User: A leucine in one of the target's loops sits amid several side chains of my nanobody. The target is an 8-oxo-dGTP diphosphatase from Bacteroidota, possibly just one domain of it.

Target: MKTIKVVCGIIRNGDKIFIARRRKEKSLGGFWEFPGGKLEDGEDPKDALERELQEELSMEVVVEDYFMTNIHKYSTFTIELIAYHCNFISAAGSSTDHDKSEWIIPSKLSEFNLAPADISIALKFIEVSWGR

Starting nanobody: QVQLVESGGGLVQAGGSLRLSCAASGSIFEYAPTGWYRQAPGKQRELVATIAALGITDYADSVKGRFTISRDNAKNTVYLQMNSLKPEDTAVYYCRHVEDFFGDRYDYWGQGTQVTVSS

A model of the two together, with the target as the first chain:
């Protein structure tokens, strides 16, 4: 059983955060997620997250503080999902991996069918979302 | 390692029905899409039907309303129910499972099963 390290962003624009739904032809297709990508060996996590958001979403962010890591066991691999706070700067509006996106108030996260590994991150974020 | 094994092909009269099965040996990612493709002699391989992680299905226009794709996760098996078969449905049918996750793509194909629809 291999472990895959993935960085993801809790991307804030004002009082809203960004979530995206994966395209049906991708793994986890139809689930909503905090977008991000695979962390390669020796790669700085914040740089990786900036790169992945630009590549996947044409999105520019400032990656800020570490939020949490969720370790989730899927049937064929374990994901180490490492979440960072991000501040939104701009986007060109397209995605290679997603077919829909939303900016939502954090309390609305519970209304979305989140990928299994993202659920714990969402729950903790809701719990502490205004503890700044 | 994943191997896909198709079964259920054969010779059938026009208007008849067949059910194809695609069983995965080994562990497959249950949240990855699986589909059926077909290739008739002298033609390009074409998509027939897909089923995604949350059960979202798509069909080629030529089979819509006649074919139904379904999945049994407990058995690691995907089915293609083919009704109202026509001679133009004659082809080798291939099962495909694609795990496309964070830039790592794994594309698995079965060996194929022959479907022949006689007039």

How does the binder meet that leucine?

Reply: That is target L28, numbering each chain sequentially rather than by an antibody scheme. Binder F29 and Y31 in CDR1, A53 in CDR2 and F101 in CDR3 all rest against it. These structures and binding effects are model predictions, and experiments might disagree.

User: The first round is D58Y in CDR2, where D58 lies against target K24 and forms a salt bridge. Does it improve affinity?

Reply: No, predicted affinity is poorer. The tyrosine only grazes K24, so losing the charge pair is the likely cost. The starting design remains the template, the best design so far.

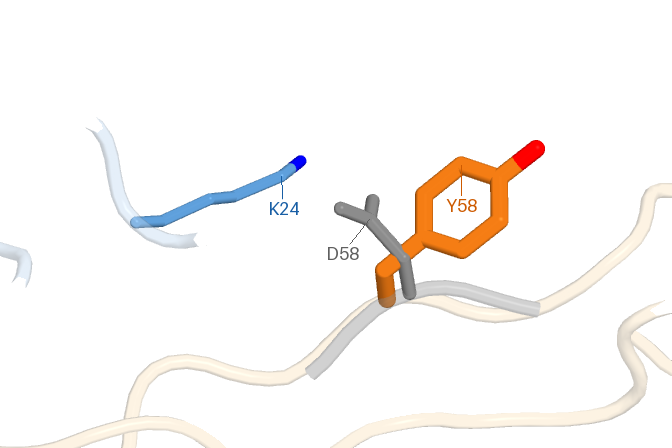
D58Y beside target K24, with the old side chain gray, the new one orange and target residues blue. In every panel, a dashed line is a polar contact in that particular model; the text counts only contacts that most of the models share.

User: Binder A32 in CDR1 just brushes target S27. How does A32L change affinity?

Reply: Predicted affinity falls sharply, and no reliable bound structure emerges. There may be no room for leucine here.

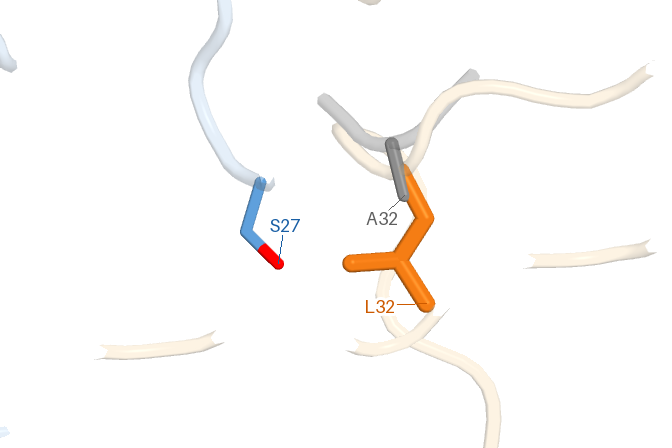
A32L near target S27.

User: Next come F29I, Y31L and D58N. F29 nestles against target S27, L28, Y74 and F77. Y31 shares a backbone hydrogen bond with L28 and contacts target L28, F31, Y74 and P116. D58 pairs with K24. Could these boost binding?

Reply: No, they are expected to reduce it greatly, and the binder finds no convincing placement. Aromatic rings and a charge disappear together, so the blame cannot be divided.

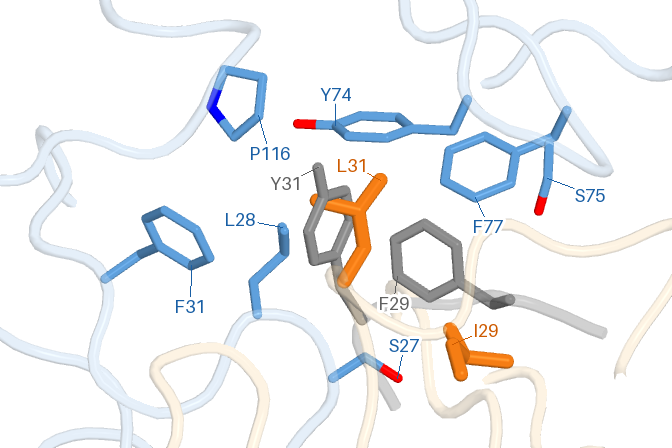
Y31L and F29I among target S27, L28, F31, Y74, F77 and P116.

User: Is F29A alone, removing the ring that meets target S27, L28, Y74 and F77, a downgrade?

Reply: Yes, a large predicted downgrade, with no dependable complex. The ring probably anchors CDR1 between the target's loops, a space a methyl group cannot fill.

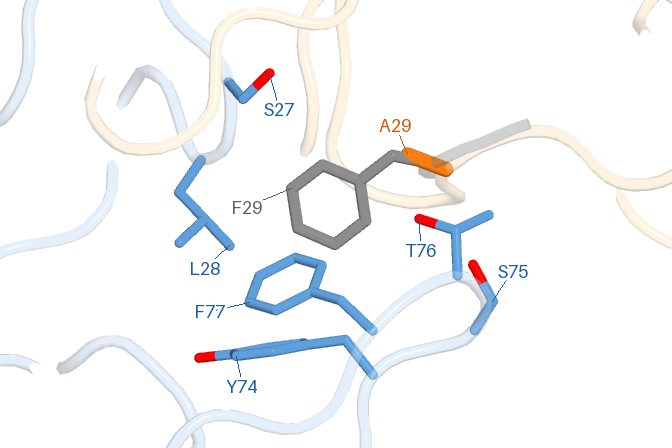
F29A with target S27, L28, Y74 and F77.

User: Now F29I and Y31F change the rings flanking target L28, while F102D replaces a CDR3 ring touching target V6, G37, K38 and I79. Is affinity better?

Reply: No, it is predicted to be far poorer, and the binding mode is uncertain. Losing F29 is a plausible cause, though it is not isolated here.

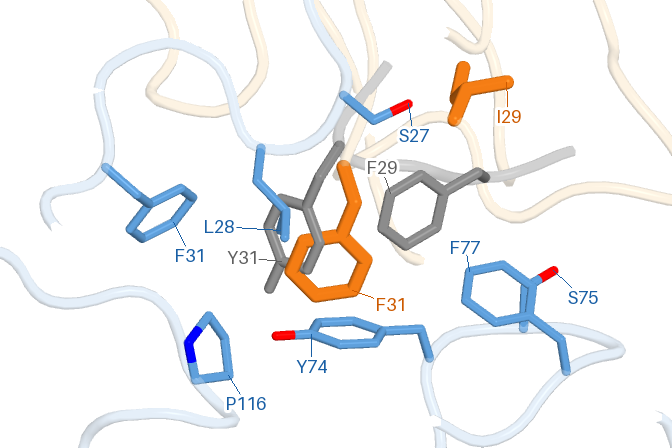
Y31F and F29I around target L28, F31, Y74 and F77.

User: What does Y31M do to affinity? The tyrosine bonds to target L28 through its backbone and touches target L28, F31, Y74 and P116.

Reply: Predicted affinity rises, making this the template. Methionine keeps the backbone bond and the packing on target L28 and F31, while Y74 and P116 drop away in this model and binder F102 leaves K38. A flexible hydrophobic chain may fit more comfortably, but the contacts do not explain the gain.

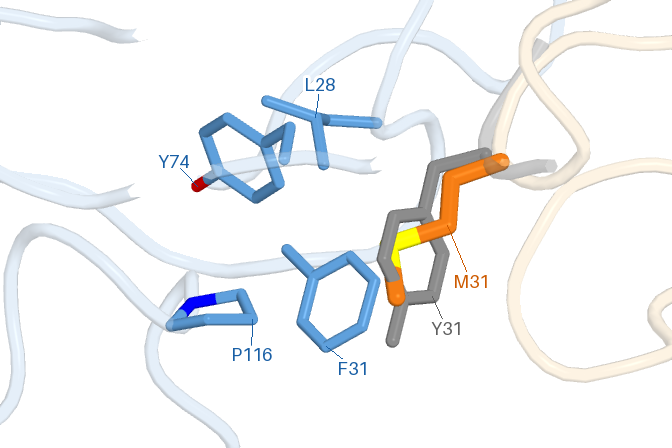
Y31M facing target L28, F31, Y74 and P116.

User: Binder E99 in CDR3 hardly reaches target S27. Could E99H strengthen binding?

Reply: No, it likely weakens binding severely, leaving no trustworthy model of the complex. So faint a contact cannot account for that; the glutamate may help shape CDR3.

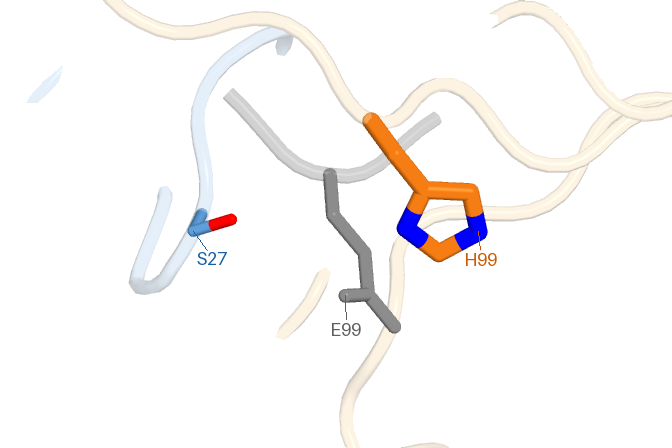
E99H near target S27, with the variant overlaid on the earlier design's pose.

User: This round combines S27Q, A53G and L54A. Binder S27 in CDR1 grazes target T76. In CDR2, A53 rests on target L28 and F31, and L54 on target G30, F31 and N113. A downgrade?

Reply: No, a predicted upgrade, and all three mutations enter the template. Q27 lies on T76 and hydrogen-bonds to the backbone of target S75. G53 and A54 each bond backbone to backbone with target G29, and A54 still touches target G30 and F31. Binder I56 reaches G30, and F102 regains K38. Smaller side chains probably let the backbones approach, though no single mutation can be credited.

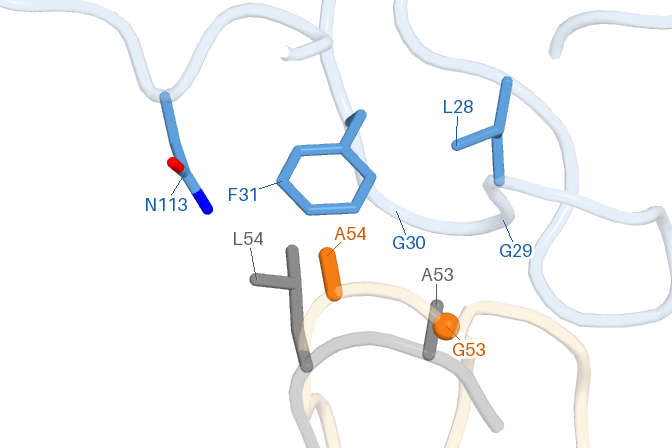
L54A and A53G along target L28, G29, G30, F31 and N113.

User: In this template, M31 has its backbone bond to target L28 and contacts target L28, F31, Y74 and P116. Does M31F give better affinity?

Reply: No, predicted affinity is about equal, so methionine stays. Phenylalanine keeps those contacts. Binder I28 and E30 gain hydrogen bonds to target S75, while A32 loses target S27 and F102 loses G37. Either hydrophobic side chain seems to cover this patch adequately.

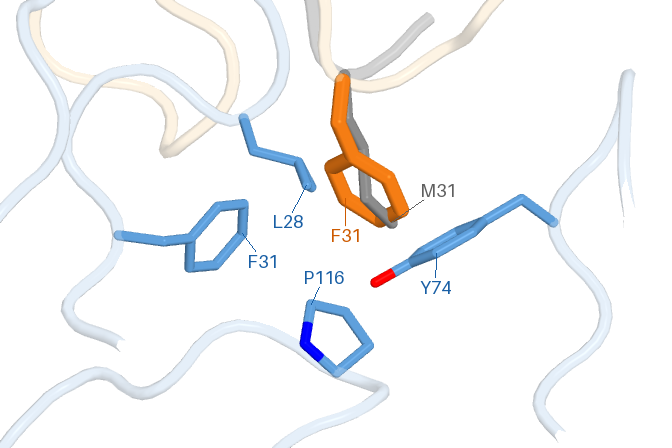
M31F against target L28, F31, Y74 and P116.

User: Binder A54 bonds to the backbone of target G29 and touches target G30 and F31. How does affinity respond to A54V?

Reply: Predicted affinity falls steeply. Valine retains those contacts and adds packing on G29, but binder I56 loses target K24 and G30. Extra bulk may nudge CDR2 out of position.

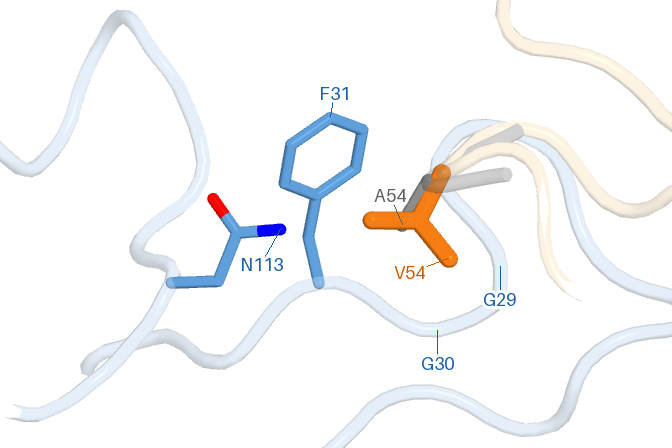
A54V beside target G29, G30, F31 and N113.

User: Nearby, binder A52 sits against target K24. Could A52V boost binding?

Reply: No, binding is expected to drop substantially. Valine contacts target L28 and G29 instead, and I56 picks up target F31. However, G53 and A54 lose their bonds to G29, and M31 leaves Y74. The branched side chain probably wedges the backbones apart.

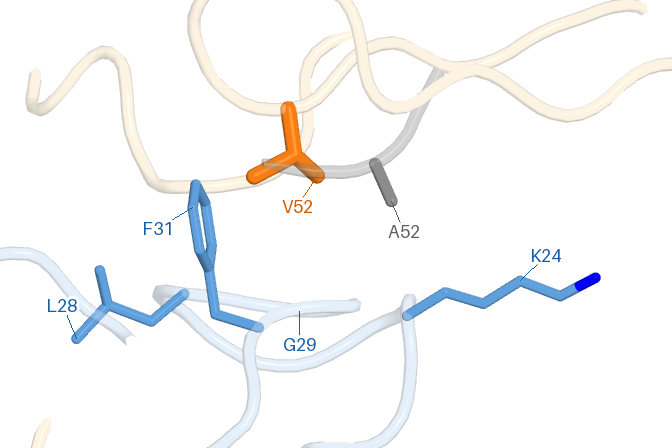
A52V among target K24, L28, G29 and F31.

User: Consider I28L, A54L and F102D. Binder I28 in CDR1 skims target S75 and T76, A54 bonds to G29 and touches target G30 and F31, and F102 covers target I4, V6, G37 and K38. Is this a downgrade?

Reply: Yes, a major one in the predictions. Position 28 remains peripheral. L54 still touches target G30 and F31, but the backbone bonds to G29 vanish and I56 loses K24 and G30. D102 forms a salt bridge with target R22, close to the like charges of E56 and D97. Crowding in CDR2 and repulsion could both contribute.

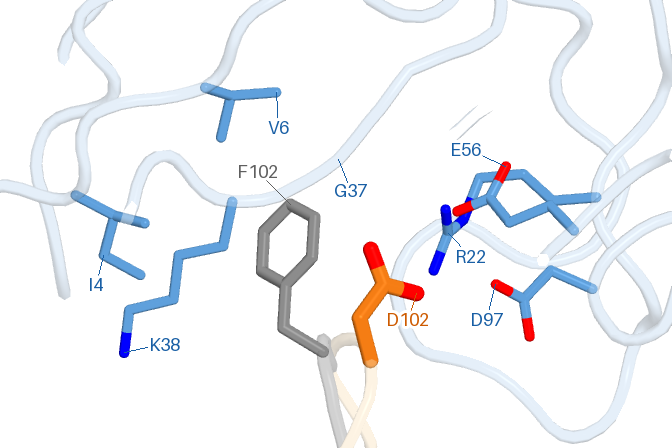
F102D with target I4, V6, R22, G37, K38, E56 and D97.

User: Next are F29M, D100V and F101H. F29 contacts target S27, L28, Y74 and F77. In CDR3, D100 pairs with target K26 and hydrogen-bonds through its backbone to target S27, while F101 touches target I4, S27, L28 and F77. Does affinity improve?

Reply: No, computed affinity is much poorer, with no settled binding mode. The mutations remove a salt bridge and alter the hydrophobic cluster around L28, and any of them could be responsible.

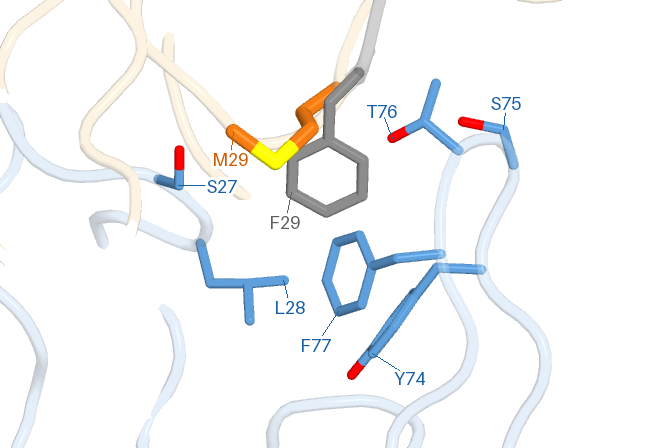
F29M by target S27, L28, Y74 and F77, with the variant overlaid on the earlier design's pose.

User: How do F102E, R105K and Y106R, all in CDR3, affect affinity? F102 covers target I4, V6, G37 and K38; the others have no lasting target contact.

Reply: Predicted affinity rises, and the template takes all three. E102 forms a salt bridge with target R22 and still lies against G37 and K38, although acidic target E52, E56 and D97 are close. K105 and R106 make no consistent contact, and I56 loses G30. Glutamate's length may allow both charge pairing and packing, but the other mutations could help indirectly.

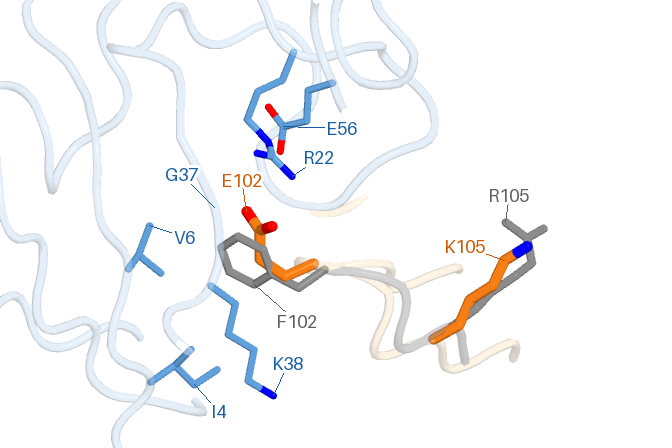
F102E and R105K, with target I4, V6, R22, G37, K38 and E56.

User: Could F29Y, D58Y and E102D boost binding? F29 meets target S27, L28, Y74 and F77, D58 pairs with K24, and E102 pairs with R22 while touching G37 and K38.

Reply: No, they are predicted to reduce it greatly, and no credible complex forms. D58Y is already unfavorable alone. An added hydroxyl at 29 or a shorter acid at 102 may compound that.

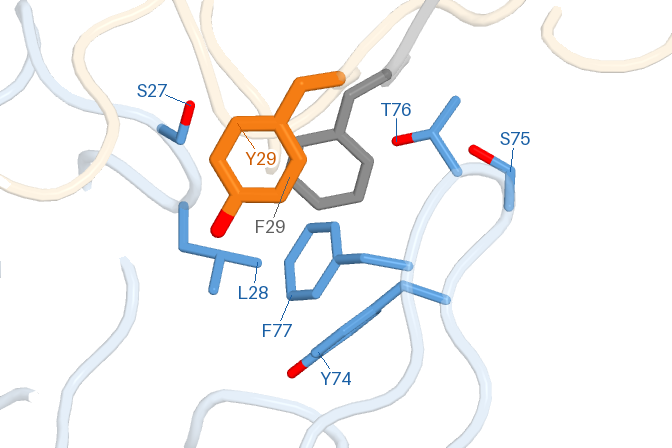
F29Y among target S27, L28, Y74 and F77, with the variant overlaid on the earlier design's pose.

User: Take Q27Y, G53Y and I56W. Q27 rests on target T76, G53 bonds to the backbone of G29, and I56 in CDR2 touches K24. Is that a downgrade?

Reply: Yes, a large predicted downgrade. Y27 scarcely reaches T76, Y53 contacts target F31, and W56 lies on target R21 and K24. The backbone bonds to G29 disappear, and A52 leaves K24. Bulky rings probably hold CDR2 away, though their separate effects are unknown.

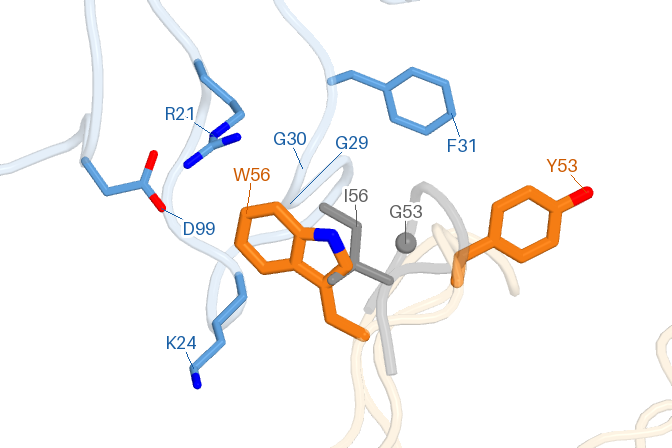
I56W and G53Y near target R21, K24, G29, G30 and F31.

User: Which design comes out best overall?

Reply: The template carrying S27Q, Y31M, A53G, L54A, F102E, R105K and Y106R. It has a confidently modelled interface and is predicted to bind far better than the start.

Final nanobody: QVQLVESGGGLVQAGGSLRLSCAASGQIFEMAPTGWYRQAPGKQRELVATIAGAGITDYADSVKGRFTISRDNAKNTVYLQMNSLKPEDTAVYYCRHVEDFEGDKRDYWGQGTQVTVSS

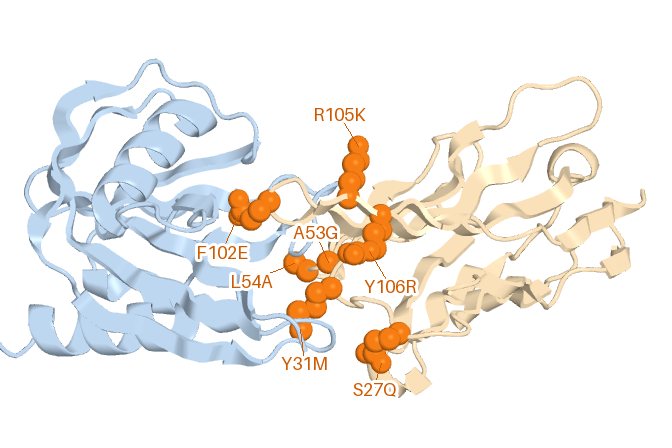
The final complex, with the target pale blue, the binder pale orange and side chains that differ from the start as orange spheres.

User: So what does this target want from a binder?

Reply: The predictions favor hydrophobic packing around target L28. That means phenylalanine at binder 29, since every variant replacing it loses a reliable pose, and methionine or phenylalanine at 31. F101 completes the cluster, though it is never changed alone.

In CDR2, they favor small residues, A52, G53 and A54, which let the backbone hydrogen-bond to target G29. Around the edges, acids meet the target's basic residues: D58 with K24, D100 with K26, E102 with R22 and D104 with K2. Only D58 is tested singly, and E102, like Q27 against target T76, arrives in a group.

The predictions argue against adding bulk at binder 32 or 52 to 54, giving up the charge at 58, or putting histidine at 99. Aspartate at 102 is doubtful, appearing only in combinations that fare poorly.